Designing a minibinder against a BadM/Rrf2 family regulator

A tryptophan, the only one in the target sequence, lay at one end of the binding site on this BadM/Rrf2 family transcriptional regulator from Spirochaetia. From there a largely nonpolar surface ran toward a cluster of charged and amide side chains. All structures and outcomes here came from computation, with no assay behind them.

Target: MKITSKGRYGLKIMLELSAPEARSRLLKSREIAENQNIPLKYLEQIINILKKRGLVISVRGAEGGYRIARDPQEITVFQILTALEGDLSILDKNSDLNEGYRALFWTDIDNRIKEMLDINLLDFLNQSRSIQDSLMYYI

Starting binder: DIEEIIEQFIIRLLIVELMRFELNRKFMRLKKKAIKNGKNPEKLKRLLRLYQSAKKELDKLEKEFFEEFLKKIEEEEKEEEEEQ

Co-folded model of the target and the binder:
């Protein structure tokens, strides 16, 4: 699968905005960038795309910031990645694949992968408890 | 079965991405705590090395999952071609 750094940063931004501690307030771009080690200039470019796709809302002013546009149950990993990557293809390593059965087979695999990414952000975040426990031992 | 191979790969990939997210948050919390308790350059340097090491391990794990996925799918493709 070819997910660029743009797609990965977008997923991290959306996870930050979806976390329980973020749901009650607006987050500033500098705060998100620091939490996830994302260059601020690049983060602002990515957030603008997410806003245009209806995934993030911005509020202007000194008390302003960003929040998730909809309930995390209503936003999927697939929506986030396609907003930033466009045509999300796992098999773009070789666009000159032979036609016929082989091309149809790999296209079907690609479509099935895209369907499996239709996982909402709340379910994705709910995986985090056991992962946090594992990271305690690693770091 | 192809469906199971795809499902396993997607689950593994998403777990790695969640681990990256939590690693970044953990690192930033520990960095802030270390700065608040005194700016010991050696403690901060060691923390950064541990963070970078963990990132490398996640990159390695993701690569291994992708290579295993491709191998299994290619084996399934070969079996289907031979049945044609």
């Amino acid at each position: 699968m070819k997910i660029t750094s743009k797609g990965r940063y977008g997923l991290k931004i959306m996870l930050e905005l979806s976390a329980p501690e973020a749901r009650s307030r607006l987050l500033k771009s500098r705060e998100i960038a620091e939490n996830q080690n994302i260059p601020l200039k690049y983060l602002e470019q990515i957030i603008n795309i997410l806003k245009k796709r209806g995934l993030v809302i911005s509020v202007r002013g000194a008390e302003g910031g960003y929040r998730i546009a909809r309930d995390p149950q209503e936003i999927t990993v697939f929506q986030i990645l396609t907003a930033l990557e466009g045509d999300l293809s796992i098999l773009d390593k070789n666009s000159d694949l032979n036609e016929g059965y082989r091309a149809l087979f790999w296209t079907d695999i690609d479509n099935r992968i895209k369907e499996m990414l239709d996982i909402n952000l709340l379910d994705f975040l709910n995986q985090s408890r056991s992962i946090q426990d594992s990271l305690m031992y690693y770091i | 079965d192809i469906e199971e191979i795809i499902e396993q790969f997607i689950i593994r990939l998403l777990i790695v991405e969640l681990m990256r997210f939590e690693l970044n948050r953990k690192f930033m919390r520990l960095k802030k705590k270390a700065i608040k308790n005194g700016k010991n350059p050696e403690k901060l340097k060691r923390l950064l090395r541990l963070y970078q090491s963990a990132k490398k391990e996640l990159d390695k794990l993701e690569k291994e999952f992708f290579e295993e996925f491709l191998k299994k799918i290619e084996e399934e493709e070969k079996e289907e071609e031979e049945e044609q």

The 84-residue binder had two helices. The first lay along the target's Ile113, Met116, Phe124 and Ile131 and reached its Glu16 and Gln36. The second met the target's Phe105 and Trp106. Each mutant was made from the current lead, initially the starting binder, and compared with it. Mutations always refer to the binder.

1. For the mutant combining Ala54Gly, Glu74Gln and Glu77Met, all in the second helix, predicted affinity held steady. Gln74 lost glutamate's contact with the target's Trp106. Met77 still touched the target's Arg102 and Phe105, but gave up a salt bridge to Arg102 and a hydrogen bond to Trp106, while Gly54 only grazed Ile139. Those polar bonds therefore seemed dispensable in this combination. The lead was unchanged.

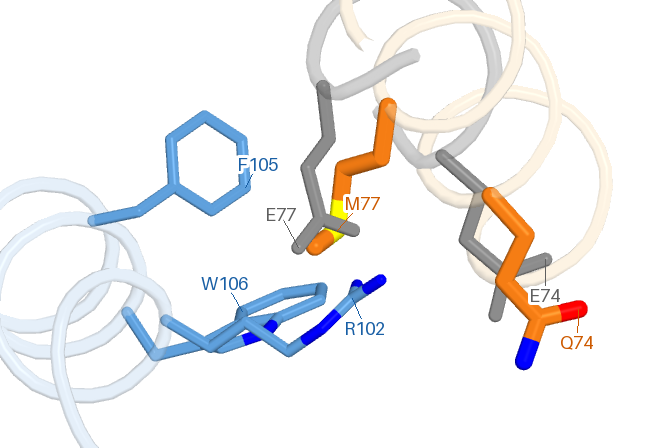
Glu77Met and Glu74Gln beside target Arg102, Phe105 and Trp106, with old side chains gray, new ones orange and target residues blue. In every panel, a dashed line is a polar contact in that particular model; only those that persist from model to model count as bonds in the text.

2. Swapping in Glu7Asp left a weaker predicted binder. In the first helix, Glu7 had rested against the target's Met116, and the mutant could not be placed reliably. Aspartate keeps the charge but is a methylene shorter and less suited to helices, either of which may have mattered.

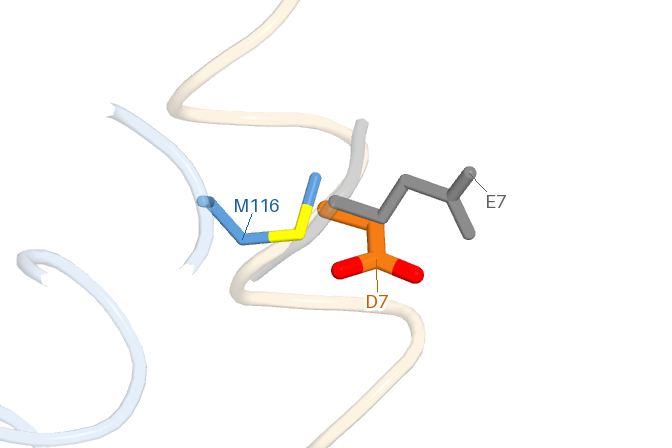
Glu7Asp beside target Met116.

3. Against the current lead, the Phe21Thr and Glu62Tyr mutant ranked lower for predicted binding. Phe21, in the first helix, had contacted the target's Lys12, Leu15, Glu16 and Gln36, and Glu62, in the second, had formed a salt bridge with Arg8. No dependable complex emerged, so losing the ring, the charge or both could have been responsible.

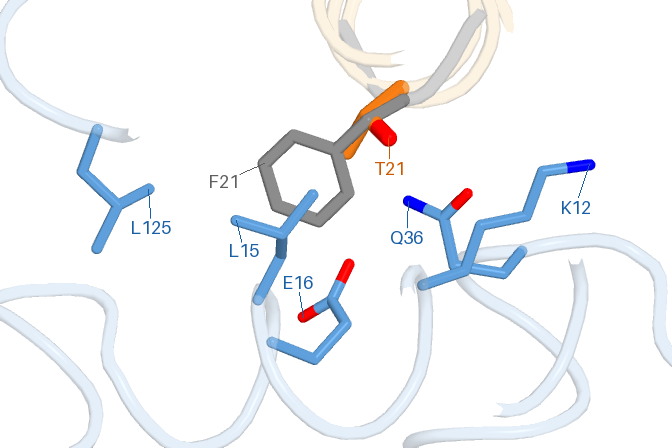
Phe21Thr, laid onto the earlier design's pose, with target Lys12, Leu15, Glu16, Gln36 and Leu125.

4. Modelled together, Ile10Val and Glu22Leu in the first helix appeared to enhance binding. Val10 kept the target's Ile113 and Met116 but lost Leu117, which binder Leu14 picked up. Glu22 had touched the target's Ser128 and Gln132, whereas Leu22 met Ser128, Ile131 and Leu135. Leucine plausibly suited those greasy neighbours better than a carboxylate, though neither mutation was tested alone. Both entered the lead.

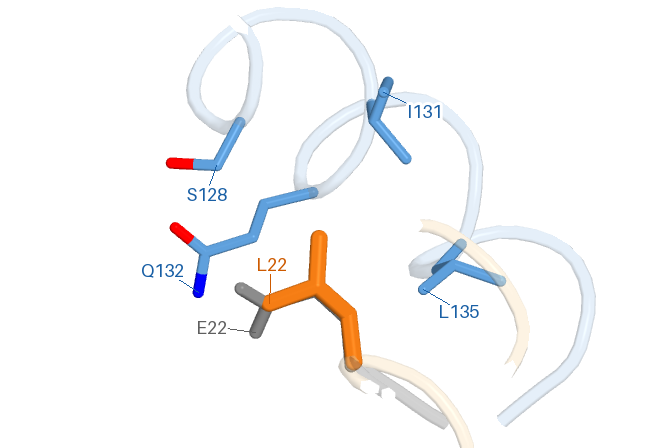
Glu22Leu among target Ser128, Ile131, Gln132 and Leu135.

5. The predicted effect of Phe21Val, Met28Lys and Glu77Ile on affinity was detrimental. Val21 stayed near the target's Leu15 and Gln36 and touched Lys12, but lost Glu16 and the backbone hydrogen bond to Gln36. Lys28 hydrogen-bonded to the target's Asn35 while leaving Glu34, and Ile77 traded the Arg102 salt bridge for contact with Trp106. The missing ring was again a suspect, but an unproven one.

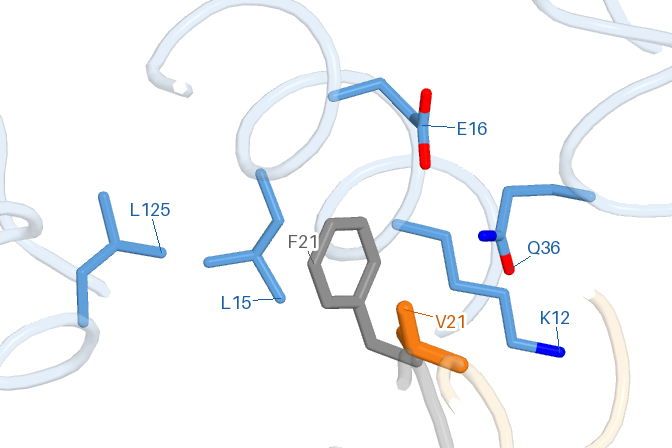
Phe21Val with target Lys12, Leu15, Glu16, Gln36 and Leu125.

6. With Val10Leu and Phe27Trp, computed affinity declined sharply. Val10 had fitted against the target's Ile113 and Met116, while Phe27, farther along the first helix, had only brushed Ile139. The mutant's placement was uncertain. Since isoleucine had been accommodated at position 10, any problem there was probably one of shape, and the bulkier tryptophan could also have been at fault.

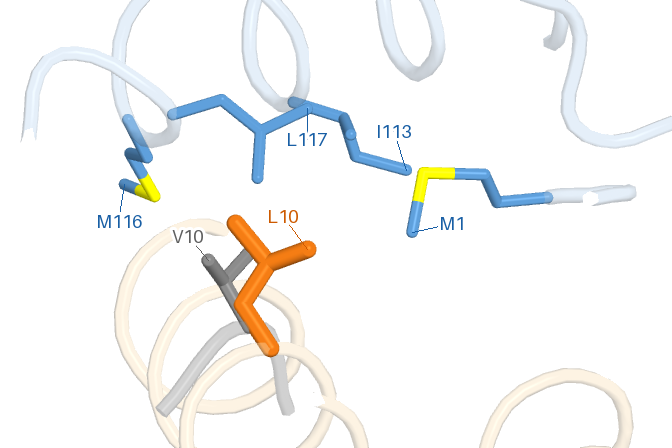
Val10Leu with target Met1, Ile113, Met116 and Leu117.

7. Introducing Asn24Met made a much weaker predicted binder. Asn24, in the first helix, had lain against the target's Gln36 and hydrogen-bonded to it. Methionine cannot reproduce an amide's hydrogen bonding, and no convincing complex formed. Because the mutation stood alone, it suggested that this polar pairing helped to position the helix.

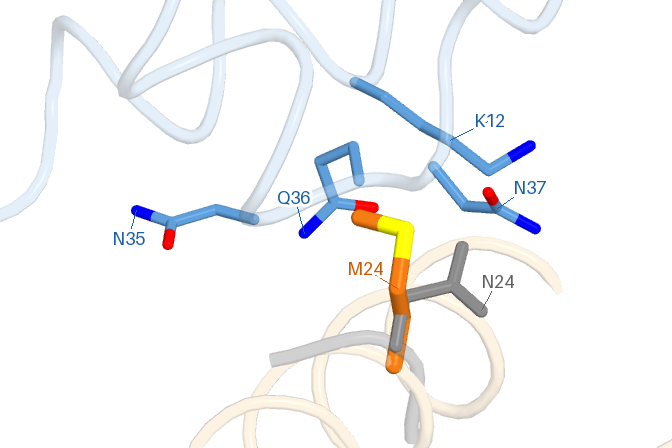
Asn24Met, laid onto the earlier design's pose, with target Lys12, Asn35, Gln36 and Asn37.

8. The Phe21Leu, Leu30Asn and Leu47Phe mutant ranked far below the current lead for predicted binding. Phe21 had covered the target's Leu15, Glu16 and Gln36. Leu30 had touched the target's terminal Ile139, and Leu47, in the second helix, had skimmed it. With no trustworthy structure, the cost of shrinking the ring could not be separated from that of disturbing Ile139's nonpolar surroundings.

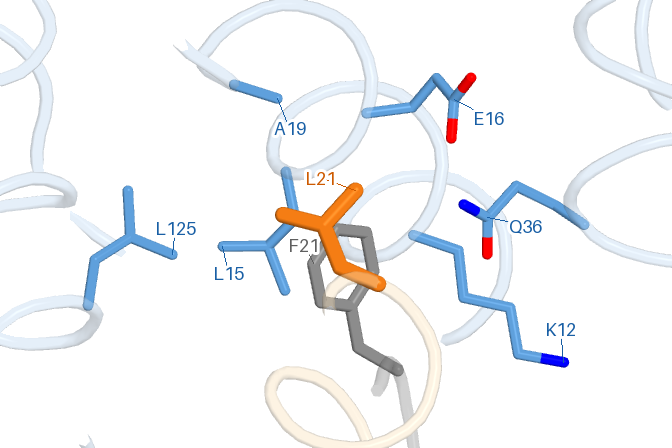
Phe21Leu with target Lys12, Leu15, Glu16, Ala19, Gln36 and Leu125.

9. In the model, Glu7Val, Lys26Phe and Phe27Met appeared to impair binding severely. Glu7 had met the target's Met116, Lys26 had lain against Ile139, and Phe27 had been at that residue's fringe. The mutant found no well-defined position. Valine, like aspartate, shortened side chain 7, but the other mutations left the cause open.

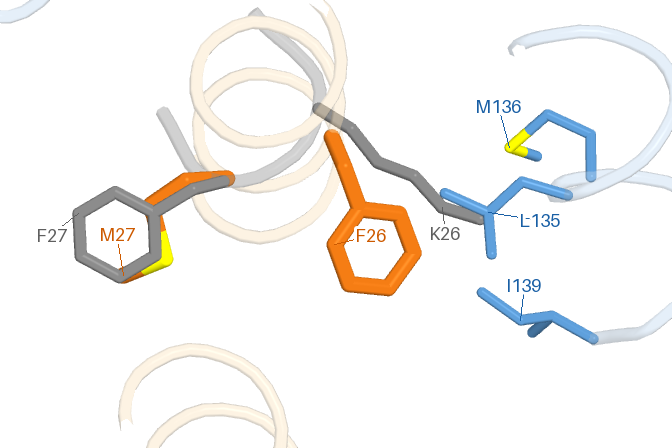
Lys26Phe and Phe27Met near target Leu135, Met136 and Ile139.

10. Leu23Phe had essentially no expected effect on affinity. Leu23, in the first helix, had contacted the target's Leu135 and Ile139, whereas the phenylalanine found no lasting partner. Elsewhere, binder Tyr51 gained a hydrogen bond to the target's Asn37, perhaps offsetting the loss. The lead kept leucine.

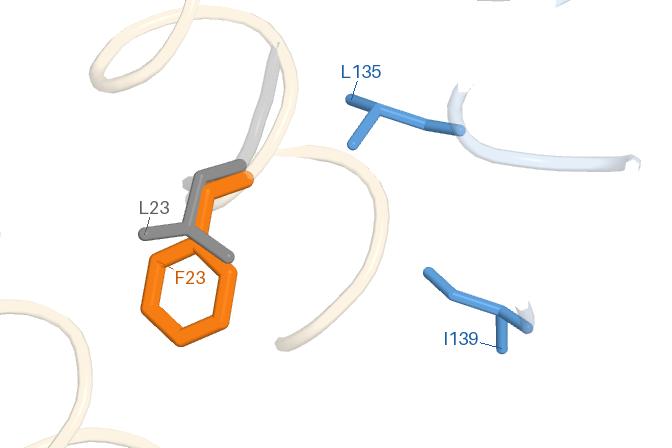
Leu23Phe near target Leu135 and Ile139.

11. For the Lys26Arg mutant, predicted affinity improved. Arginine retained lysine's contact with the target's Ile139 and added a hydrogen bond to its backbone. The longer reach and multiple donors of arginine probably helped it secure the end of the target chain. Arg26 was carried forward.

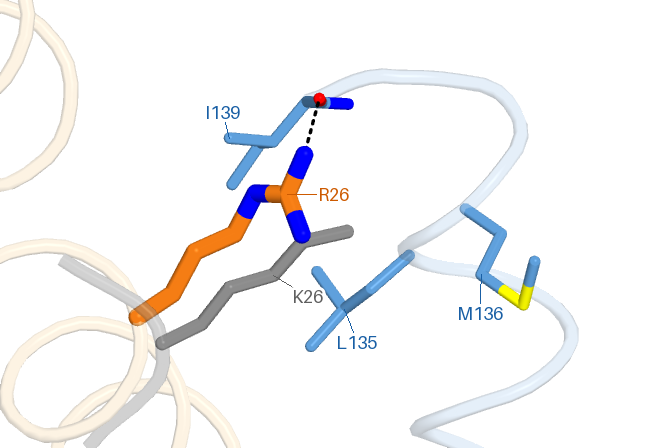
Lys26Arg near target Leu135, Met136 and Ile139.

12. Substituting Ile73Ala weakened predicted binding. Ile73, in the second helix, had spanned the target's Phe105 and Trp106, but alanine reached only Trp106. Binder contacts with the target's Met1 also disappeared. A methyl group seemed too small to cover this aromatic patch.

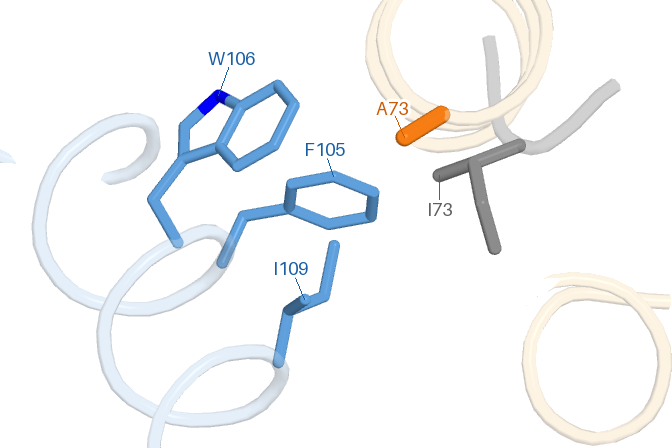
Ile73Ala with target Phe105, Trp106 and Ile109.

13. Compared with the current lead, Glu62His ranked lower for computed binding. Glu62 had touched the target's Met1 and formed a salt bridge with Arg8, while histidine kept just a hydrogen bond to Arg8. Together with the earlier tyrosine mutant, this suggested that a negative charge was preferred here.

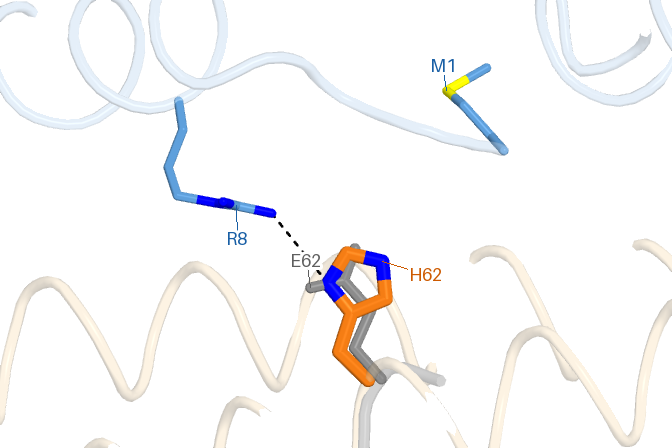
Glu62His with target Met1 and Arg8.

14. Met28Ala appeared to strengthen modelled binding. Met28, in the first helix, had touched the target's Glu34 and Asn35. Alanine kept only Asn35, and binder Leu23 regained contact with Ile139. The contacts did not clearly explain the gain, although a small, helix-favoring residue may have sat more easily at this polar edge. Ala28 joined the lead.

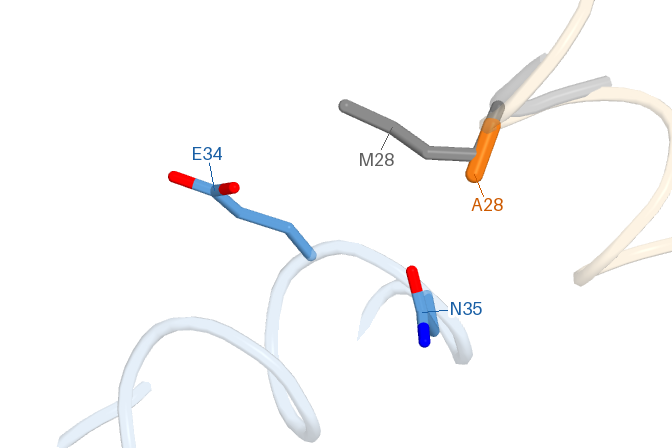
Met28Ala beside target Glu34 and Asn35.

15. The expected effect of Glu3Pro on affinity was strongly detrimental. Near the start of the first helix, Glu3 had formed a salt bridge with the target's Arg112 and touched Met116. The mutant could not be docked with confidence. Proline removed the charge and constrained the backbone, and either might have unsettled this end.

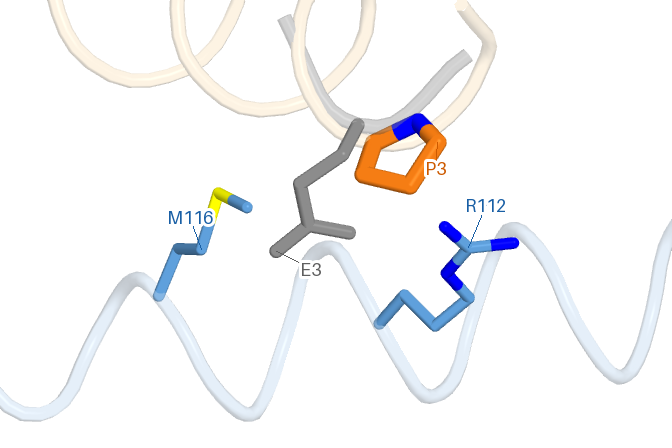
Glu3Pro, laid onto the earlier design's pose, with target Arg112 and Met116.

16. With Leu18Phe, Arg25Lys and Lys32His, all in the first helix, predicted affinity fell steeply. Leu18 had nestled among the target's Phe124, Gln127, Ser128 and Ile131. Arg25 had formed salt bridges with Glu16 and Glu21, while Lys32 had been marginal to Glu34 and Asn35. No reliable arrangement was found. Crowding at position 18 and poorer charge pairing at position 25 were both plausible causes.

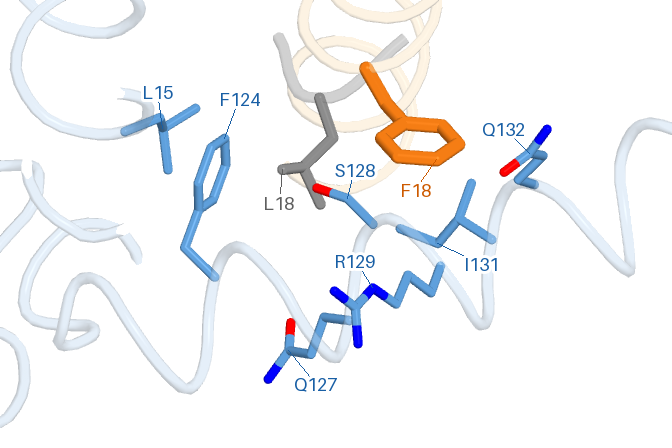
Leu18Phe with target Leu15, Phe124, Gln127, Ser128, Arg129, Ile131 and Gln132.

17. Swapping in Ile15Arg, Ala54Gly and Glu77Leu gave a stronger predicted binder. Arg15 kept isoleucine's contact with the target's Ile131, and Gly54 lightly touched Tyr138 instead of Ile139. Leu77 gave up the Arg102 salt bridge and lay against Tyr101, Arg102 and Phe105. Leucine may have suited that aromatic patch, but methionine and isoleucine had appeared there in mutants that brought no gain, so the credit belonged to the combination. All three mutations were kept.

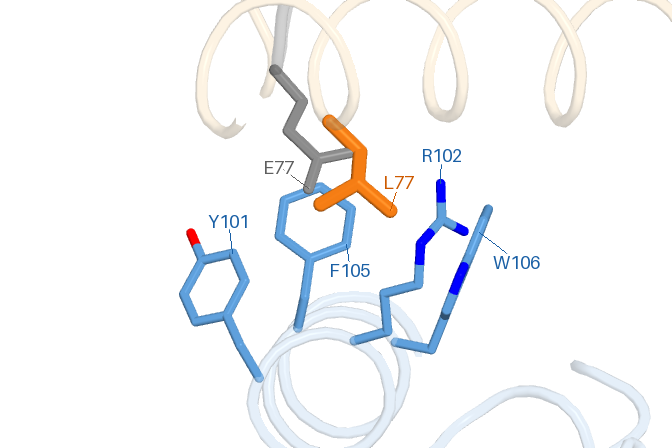
Glu77Leu with target Tyr101, Arg102, Phe105 and Trp106.

That last mutant was the best overall, ranking far above the start for predicted binding, with a confidently modelled interface. It carried Ile10Val, Ile15Arg, Glu22Leu, Lys26Arg, Met28Ala, Ala54Gly and Glu77Leu.

Final binder: DIEEIIEQFVIRLLRVELMRFLLNRRFARLKKKAIKNGKNPEKLKRLLRLYQSGKKELDKLEKEFFEEFLKKIEEELKEEEEEQ

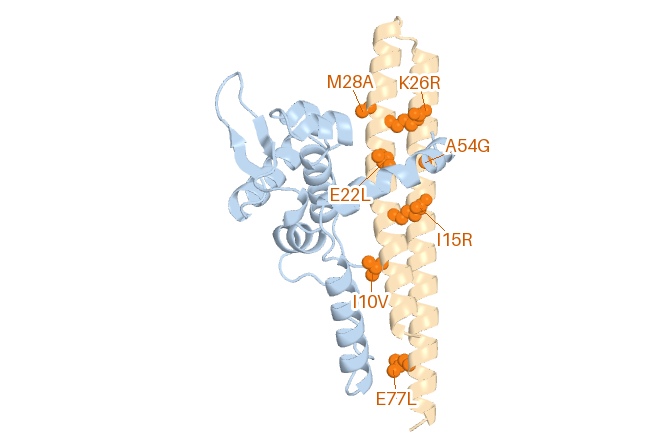
The whole final complex, with the target pale blue, the binder pale orange and side chains that differ from the start as orange spheres.

The predictions favored nonpolar binder side chains of well-matched size: Val10 against the target's Ile113 and Met116, Leu18 and Leu22 around Ile131, Phe21 over Leu15, and Ile73 and Leu77 on the aromatic patch around Phe105. Of these, only position 73 was tested alone. They also favored binder Asn24 paired with the target's Gln36, Glu62 with Arg8 and Arg26 with the Ile139 backbone, along with glutamates at positions 3 and 7 and a small residue at 28. Binder Arg25 kept its salt bridges to Glu16 and Glu21 in the final design. The predictions argued against proline at 3, shortening side chains 7 or 73, and removing the amide at 24 or the charge at 62. Less certainly, because other mutations came along, they disfavored leucine at 10, phenylalanine at 18 and any of the smaller residues tried at 21.